Scientist: The target is the phage ABA sandwich domain-containing protein from Rhizobium, possibly one domain of it.
Target sequence: MGVHDTIKALLSTKQGSRDLDLEVAAIFGWSTAKVETPDKASGFLVYKTVWIDPKTSQPGFVPHYTTDLQAGYDLSAELSPQGAVAVVIESDASRATFEGEDPIYHPDPAVALCIACLTYASRHA
Starting nanobody, numbered sequentially along the chain: DVQLQESGGGLVQAGGSLRLSCAASGSVSGLSAMGWWRQAPGKEREFVARIGKYGFKYLADSVKGRFTISIDSAENTLALQMNRLKPEDTAVYYCFAIAEYIYWGQGTQVTVSS

The predicted pose of the binder on its target:
């Protein structure tokens, strides 16, 4: 699933979801891998699939990008650390705008910001 | 399985540059990320840099502005350009790759003399 497909999925939804969080995460470098982990019940080593945070390369929790506006904002600050990012929150017509870019509209502000992050990243990758 | 072979380490004076390479072979079509960790004597391993499947690059704060990570997708070869090296950059540098599992190289020594 590529950046374009993820933007398309976000545009077609009314609200975010955990599945969409994982799609956004994968685009921005979160990876899954099987790692040996002690099984708490048996104590034997078993492989468990974990999400690897790209910033630390250690297991982590994928942020709730598509439902938590703060998670999306933190992502935007990493993408454009010197630029301004604005989110205008309205009940049915929110928008997110990176400085110097066209606004991204979506009813859900967290989704709007995720789309803006993906669009910005695809233009500046 | 993925095999990783590092090269390019060595001894360099402070302020100098080195370019590390890591060639990936084997089942490389499933790679989602490649990168570098380092371990200095008596310290825990430290994340250095990684590049993801879609080209997004992440560097540790201690090396931002001095190190650049890149990948030659035609040759599946990861590179780490290290500029303005400091004695605290002295470490064994390990290449890693993420696919179904996490794969590690054997490491290459970088020594920065003052």
């Amino acid at each position: 699933m590529g950046v374009h497909d993820t933007i398309k999925a976000l545009l077609s939804t009314k609200q975010g979801s955990r599945d969409l969080d994982l799609e956004v995460a994968a685009i921005f470098g979160w990876s899954t891998a099987k790692v040996e982990t002690p099984d708490k019940a048996s104590g034997f080593l078993v492989y468990k699939t974990v999400w690897i945070d790209p910033k630390t390369s250690q297991p982590g929790f994928v942020p709730h990008y598509t439902t938590d506006l703060q998670a999306g904002y933190d992502l935007s600050a990493e993408l454009s650390p010197q630029g301004a990012v604005a989110v205008v929150i309205e009940s049915d017509a929110s928008r997110a705008t990176f400085e110097g870019e066209d606004p991204i509209y979506h009813p859900d502000p967290a989704v709007a910001l995720c789309i803006a992050c993906l669009t910005y990243a695809s233009r500046h990758a | 399985d993925v095999q990783l072979q590092e090269s390019g380490g060595g001894l360099v004076q402070a302020g100098g540059s080195l370019r590390l390479s890591c060639a990936a072979s084997g089942s490389v079509s499933g790679l989602s990320a490649m990168g570098w960790w380092r371990q200095a004597p008596g310290k825990e391993r430290e994340f250095v840099a990684r590049i993801g499947k879609y080209g997004f690059k992440y560097l540790a704060d201690s090396v931002k502005g001095r190190f650049t990570i890149s990948i030659d997708s035609a040759e599946n070869t990861l590179a780490l350009q290290m500029n303005r090296l400091k004695p605290e950059d002295t470490a064994v540098y390990y290449c890693f790759a993420i696919a179904e599992y996490i794969y590690w190289g054997q490491g290459t020594q970088v020594t920065v003399s003052s």
All structures and binding outcomes here are calculated; none has been measured in the laboratory.

Scientist: Trial 1 is p.Gly30Arg + p.Tyr58Arg. What do those residues do in the template?

Colleague: Gly30, in CDR1, has no steady contact with the target. Tyr58, in CDR2, lies against target Phe28, Pro54 and Lys55, and its side chain hydrogen-bonds to the backbone of Phe28. The pair is predicted to weaken binding, so the template stays as it was. Arg58 keeps only Lys55, and two like charges there probably repel. Arg30 still touches nothing steadily.

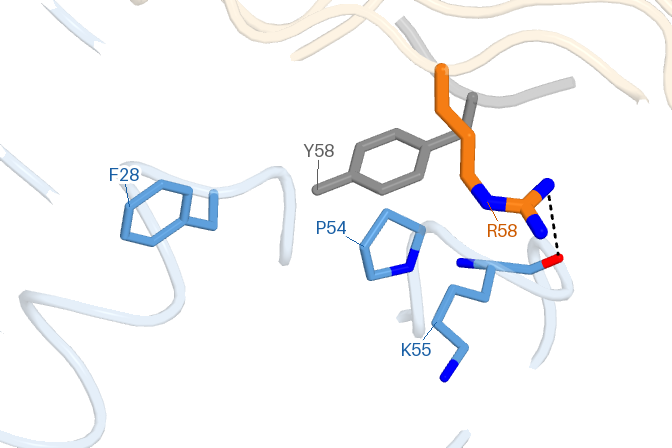
Close-up of p.Tyr58Arg, with the old side chain in gray, the new one in orange and target residues Phe28, Pro54 and Lys55 in blue. These views use one predicted model apiece and draw its polar contacts as dashes; the discussion ignores those that don't recur across predictions.

Scientist: Trial 2 moves to CDR1 and CDR3 with p.Ser32His + p.Ile98Arg. What is at stake?

Colleague: Ser32 hydrogen-bonds to target Ser31, and Ile98 rests on Ser31 and Ile52. The calculation strongly disfavors this pair, and neither edit is kept. The model gives no reliable placement for the variant, so new contacts can't be described. A plausible reason is that Arg98 puts a charge where a greasy side chain had met Ile52, but His32 may share the blame.

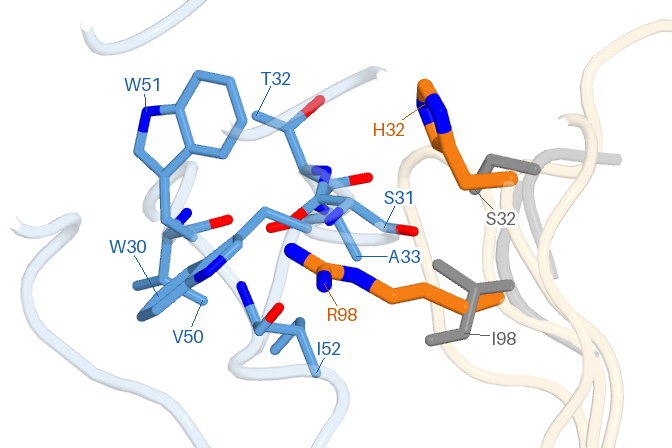
Close-up of p.Ser32His and p.Ile98Arg laid onto the earlier design's pose, near target residues Ser31, Ala33 and Ile52.

Scientist: Trial 3 is gentler: p.Tyr58Phe + p.Ile102Val. Tyr58 has the contacts you described. What about Ile102?

Colleague: Ile102, in CDR3, sits against target Ala33. Together the edits are predicted to bind worse, and the template is unchanged. Phe58 still covers Phe28, Pro54 and Lys55 but lacks the hydroxyl, so the hydrogen bond to Phe28 is gone. Val102 makes only light contact around Ala33, perhaps because it is smaller. The trial can't say which change matters more.

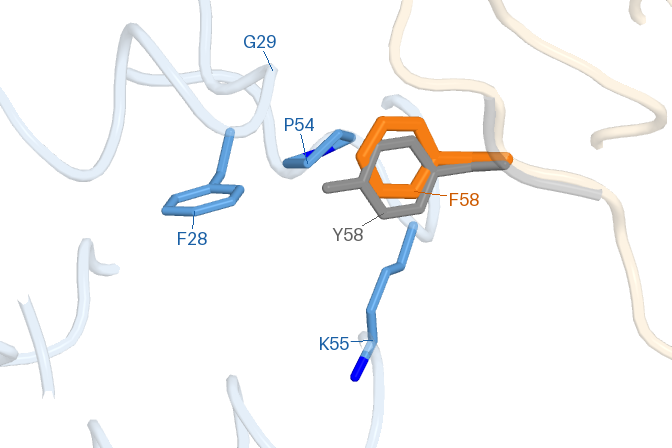
Close-up of p.Tyr58Phe, with target residues Phe28, Pro54 and Lys55.

Scientist: In trial 4, p.Gly30Arg returns, now with p.Arg50Asn. What does Arg50 hold?

Colleague: It sits in CDR2, where its side chain hydrogen-bonds to the backbone of target Gly29 and to Ser31, and it also lies on Pro54. Despite those contacts, the double edit is predicted to strengthen binding, and both changes enter the template. Asn50 stays on Pro54 and hydrogen-bonds to Ser57 instead, while the binder's Phe96 also reaches Ser57. Arg30 again has no steady contact. The contacts alone don't explain the gain, nor do they divide it between the edits.

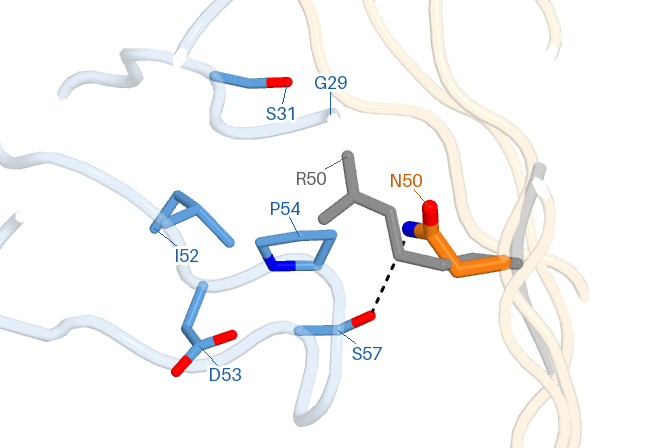
Close-up of p.Arg50Asn, with target residues Gly29, Ser31, Pro54 and Ser57.

Scientist: Trial 5 builds on that template with p.Tyr58Lys + p.Ile102Ser. Are the old contacts the same?

Colleague: Tyr58 keeps its earlier contacts, and Ile102 now touches Ile52 as well as Ala33. The edits are predicted to diminish binding by a large margin and are dropped. No trustworthy pose emerges for the variant. Lys58 would bring a positive charge close to target Lys55, and Ser102 is small and polar beside Ala33 and Ile52; either could hurt.

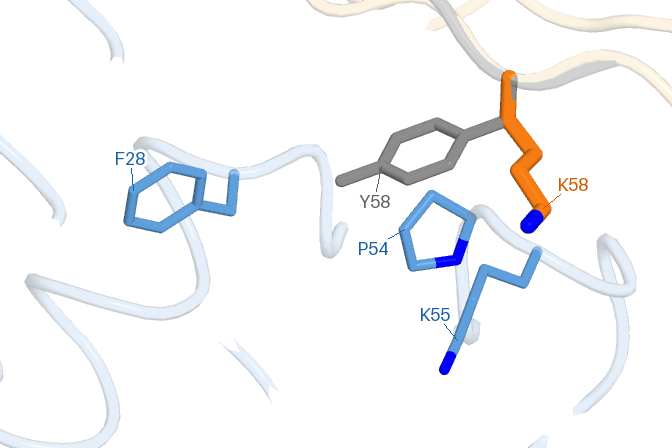
Close-up of p.Tyr58Lys laid onto the earlier design's pose, with target residues Phe28, Pro54 and Lys55.

Scientist: Trial 6 swaps two CDR2 tyrosines for isoleucine: p.Tyr54Ile + p.Tyr58Ile. What does Tyr54 contribute?

Colleague: Tyr54 touches target Gly2, Ala26 and Ile27, and its side chain hydrogen-bonds to the backbone of Met1. With both tyrosines replaced, the design is predicted to bind worse, so the template holds. Ile54 keeps only Ile27, while Ile58 keeps Pro54 and Lys55 but loses Phe28. Trp37 picks up Thr56 and a hydrogen bond to Ser57, which evidently doesn't compensate. The shrunken contact may be the cause, but the two positions can't be separated.

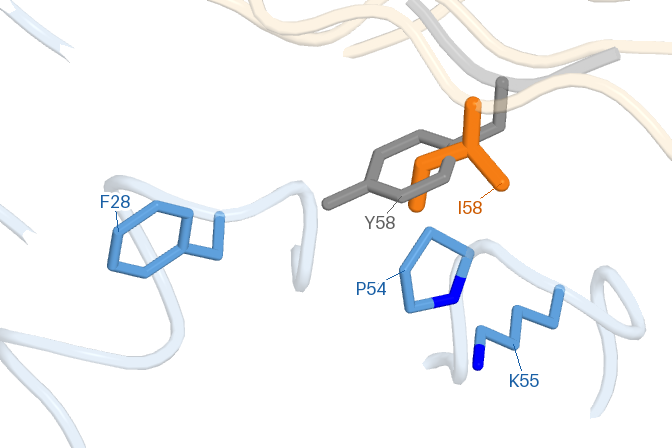
Close-up of p.Tyr58Ile, with target residues Phe28, Pro54 and Lys55.

Scientist: Trial 7 is p.Tyr54Leu + p.Phe56Trp. Where does Phe56 sit?

Colleague: Also in CDR2, against target Ile27, Phe28 and Ala121. This combination is disfavored by the calculation and isn't carried forward. Leu54 retains only Ile27. Trp56 leaves Ile27 but gains Leu79 and Ala125, so extra aromatic bulk brings new contacts without a predicted benefit. The narrower contact at 54 may be part of the reason.

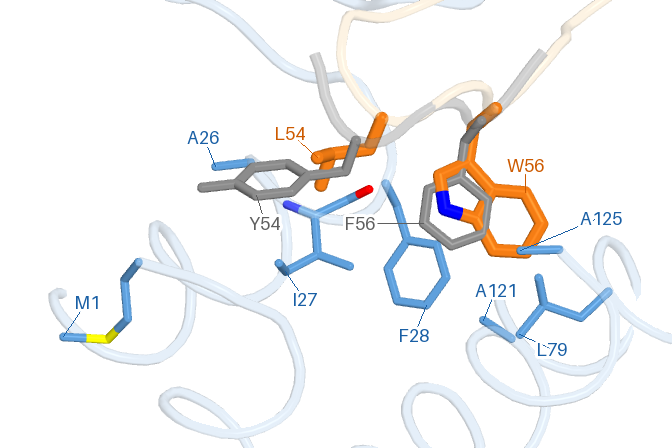
Close-up of p.Tyr54Leu and p.Phe56Trp, with target residues Ile27, Phe28, Leu79 and Ala121.

Scientist: And trial 8, p.Ala33Glu + p.Phe56Ile?

Colleague: Ala33, in the binder's CDR1, only grazes target Ser31; Phe56 has the contacts just described. Binding is predicted to weaken greatly, leaving the template alone. The variant's pose is too uncertain to read contacts from. Ile56 gives up an aromatic ring that had faced Phe28, and Glu33 adds a charge, but their shares are unknown.

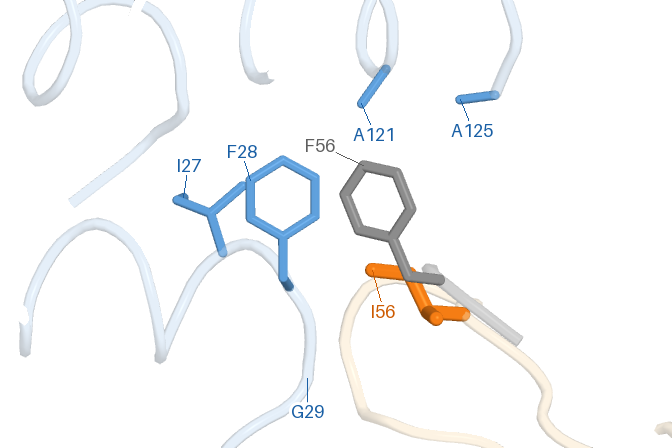
Close-up of p.Phe56Ile, with target residues Ile27, Phe28 and Ala121.

Scientist: Trial 9 goes to CDR3 with p.Ile98Val + p.Tyr101Arg. What are they touching?

Colleague: Ile98 lies on target Ile52, and Tyr101 covers Lys34 and Tyr47. The calculation puts this pair far below the template, which remains in place. Val98 and Arg101 make only faint contacts, and Asn50 loses its hydrogen bond to Ser57. Arg101 beside Lys34 sets positive against positive, a likely penalty.

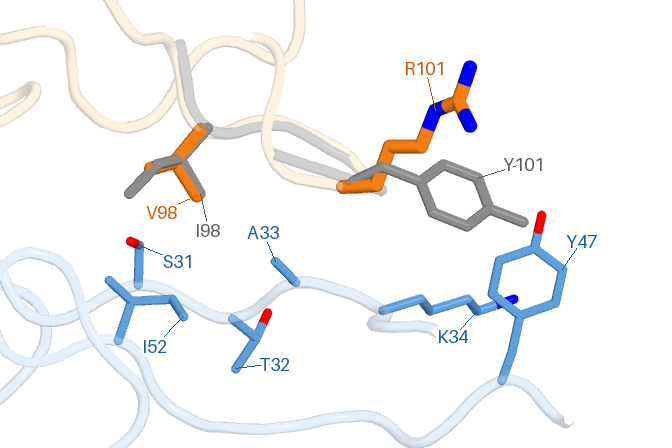
Close-up of p.Ile98Val and p.Tyr101Arg, with target residues Ala33, Lys34, Tyr47 and Ile52.

Scientist: Trial 10 pairs p.Phe56Leu with p.Ala99Asn. Does Ala99 do much?

Colleague: Very little: it lightly meets target Thr32 and Ala33, while Phe56 does more, on Ile27, Phe28 and Ala121. The edits are predicted to bind much worse and are discarded. Leu56 holds on to Phe28 alone, and Asn99 just brushes Thr32. Losing the aromatic ring's wider contact probably matters, though Asn99 can't be cleared.

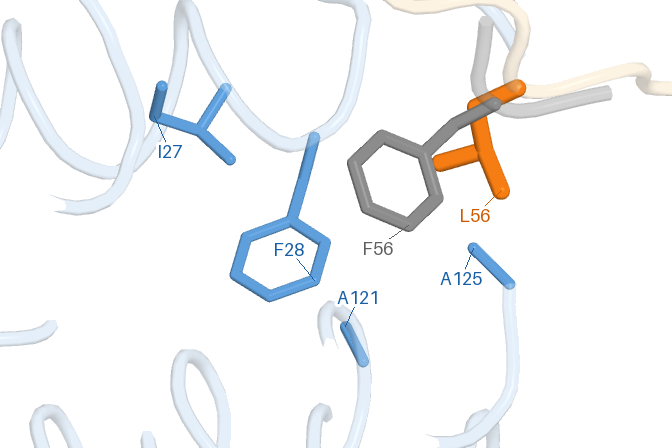
Close-up of p.Phe56Leu, with target residues Ile27, Phe28 and Ala121.

Scientist: Trial 11 shrinks one side chain and enlarges another: p.Tyr58Ala + p.Ile102Tyr. How does that fare?

Colleague: Tyr58 starts with Phe28, Pro54 and Lys55, and Ile102 with Ala33 and Ile52. A large drop in binding is predicted, so neither edit survives. Ala58 reaches only Lys55. Tyr102 touches Ile52 and Ser57 and its side chain hydrogen-bonds to the backbone of Ser57, yet that doesn't rescue the design. Ala58 is probably too small to fill the space.

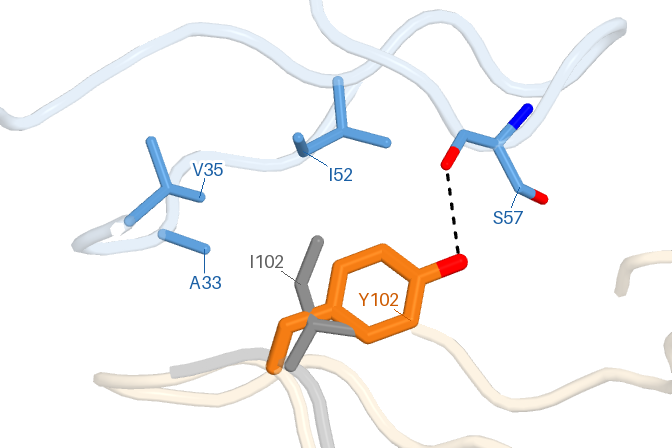
Close-up of p.Ile102Tyr, with target residues Ala33, Ile52 and Ser57.

Scientist: Trial 12 is p.Tyr58Asp + p.Glu100Asn. What does Glu100 do?

Colleague: This CDR3 residue forms a salt bridge with target Lys34 and pairs with it backbone to backbone. The two edits are predicted to diminish binding severely, and the template doesn't change. Again the variant has no dependable pose. Asn100 carries no charge to match Lys34, and Asp58 is a small charged replacement for a broad aromatic, so both are suspects.

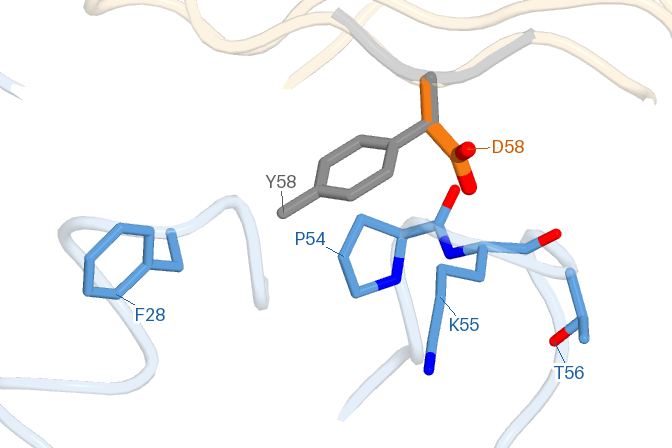
Close-up of p.Tyr58Asp laid onto the earlier design's pose, with target residues Phe28, Pro54 and Lys55.

Scientist: Trial 13 keeps the charge at 100: p.Tyr54His + p.Glu100Asp. Does that behave differently?

Colleague: Tyr54 begins with its Met1 hydrogen bond and its contacts to Gly2, Ala26 and Ile27; Glu100 has its salt bridge to Lys34. Predicted binding is about the same, so the template is retained. His54 keeps only Ile27. Asp100 keeps the backbone pairing with Lys34 but not the salt bridge, perhaps because it is shorter. Why these losses cost so little isn't clear from the contacts.

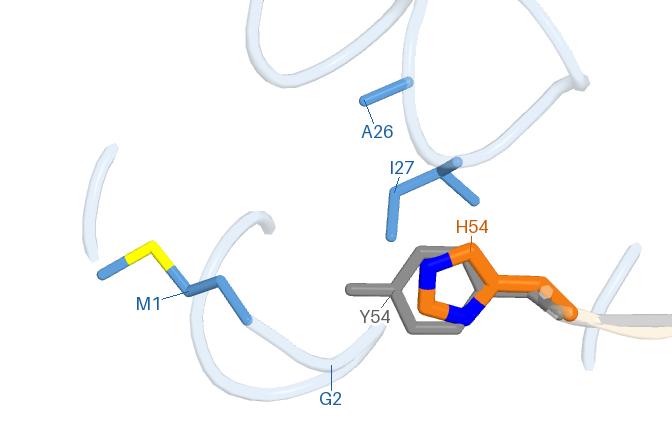
Close-up of p.Tyr54His, with target residues Met1, Gly2, Ala26 and Ile27.

Scientist: Trial 14 is p.Ile98Leu + p.Ala99Gly, both subtle. What happens?

Colleague: Ile98 starts on Ile52, and Ala99 lightly meets Thr32 and Ala33. Even so, the pair is predicted to bind worse and is set aside. Both new residues keep those contacts, but neighboring Ile102 loses Ala33. Glycine's added flexibility could disturb the loop, though that is only a guess.

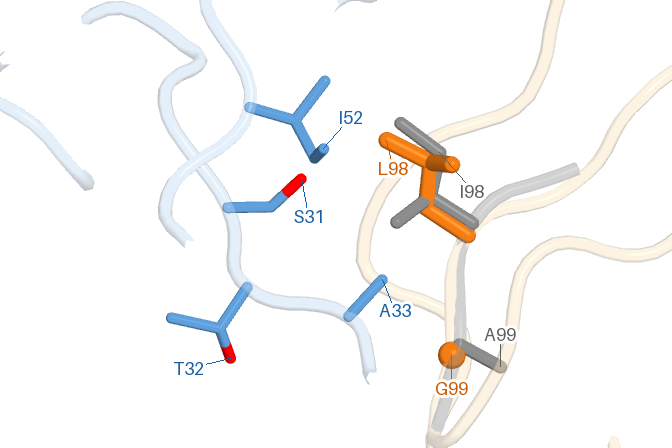
Close-up of p.Ile98Leu and p.Ala99Gly, with target residues Thr32, Ala33 and Ile52.

Scientist: Trial 15 revisits position 50, with p.Asn50Leu + p.Ile102Met. What could change?

Colleague: Asn50 has Pro54 and a hydrogen bond to Ser57 to lose; Ile102 has Ala33 and Ile52. The combination is predicted to boost binding, and both edits join the template. Leu50 stays on Pro54 without the hydrogen bond. Met102 spreads light contact over Ala33, Ile52 and Ser57. Its longer, flexible side chain may suit that spot, but the contacts don't prove it.

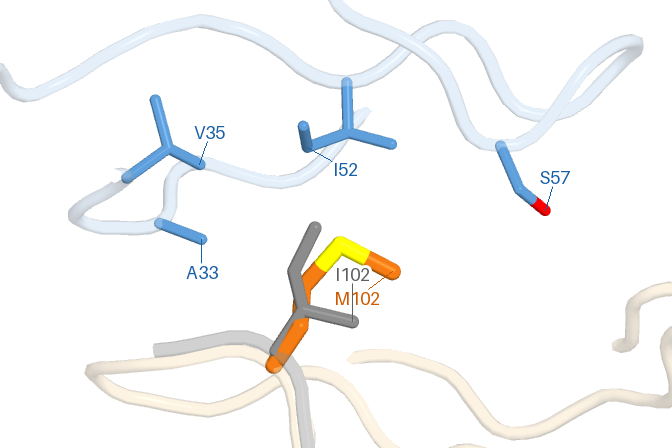
Close-up of p.Ile102Met, with target residues Ala33, Ile52 and Ser57.

Scientist: Trial 16 turns position 50 back, with p.Leu50Asn + p.Tyr58Ile. Which contacts are in play?

Colleague: Leu50 sits on Pro54. Tyr58 touches Pro54 and Lys55 and hydrogen-bonds to the backbone of Phe28. This pair is favored by the calculation and is carried forward. Asn50 still meets Pro54, and Ile58 keeps Pro54 and Lys55 without the hydrogen bond. Trp37 gains Thr56 and Met102 settles on Ser57, which may help offset what is lost. Neither edit can claim the gain alone.

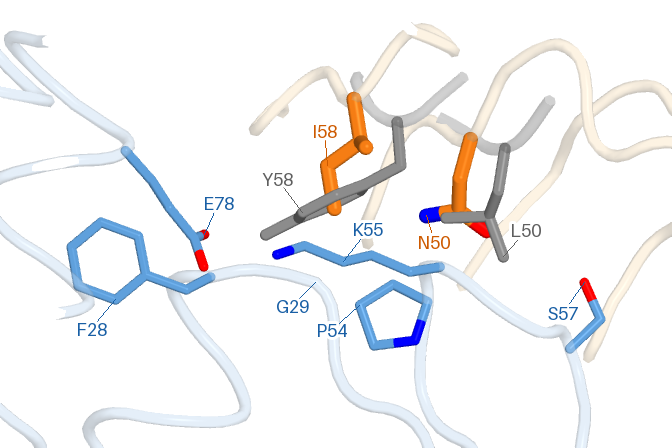
Close-up of p.Leu50Asn and p.Tyr58Ile, with target residues Phe28, Pro54, Lys55 and Ser57.

Scientist: Which design ends up best, then?

Colleague: The one from trial 16, predicted to bind far better than the start. It carries p.Gly30Arg + p.Arg50Asn + p.Tyr58Ile + p.Ile102Met.
Final sequence: DVQLQESGGGLVQAGGSLRLSCAASGSVSRLSAMGWWRQAPGKEREFVANIGKYGFKILADSVKGRFTISIDSAENTLALQMNRLKPEDTAVYYCFAIAEYMYWGQGTQVTVSS

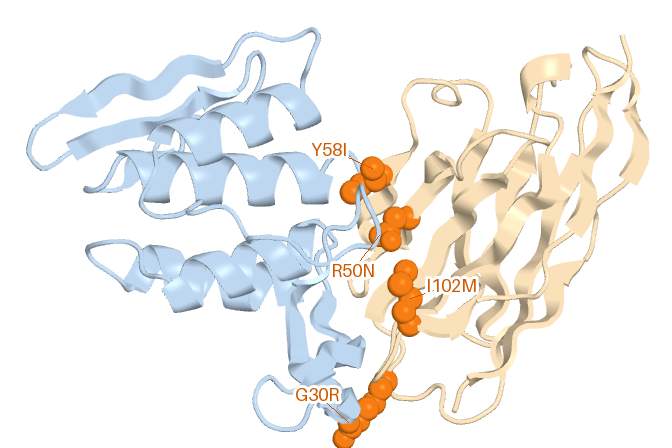
The whole final complex, with the target in pale blue, the binder in pale orange and the side chains that differ from the start as orange spheres.

Scientist: What does this target want from a binder?

Colleague: The predictions favor a greasy, partly aromatic CDR2. Phe56 should stay on the Phe28 patch: Trp, Ile and Leu all appear in losing trials. Position 58 needs a sizable uncharged side chain over Pro54 and Lys55. Tyr serves, and Ile does in the final setting, though it lost alongside p.Tyr54Ile. Arg, Lys, Asp and Ala there all come with losses. Tyr54 is a sound default; His is tolerated in its one pairing.

In CDR3, keep Ile98 against Ile52, since Arg, Val and Leu all sit in losing pairs. Keep an acid at 100 facing Lys34, and avoid a positive charge at 101. Met is the favored choice at 102, where Val, Ser and Tyr accompany losses.

Position 50 is more forgiving: Asn and Leu both appear in gains, and Asn is in the final design. Arg30 remains unresolved, with no steady contact and one loss and one gain in company. Because every trial joins two edits, these are leanings for each position, not isolated effects.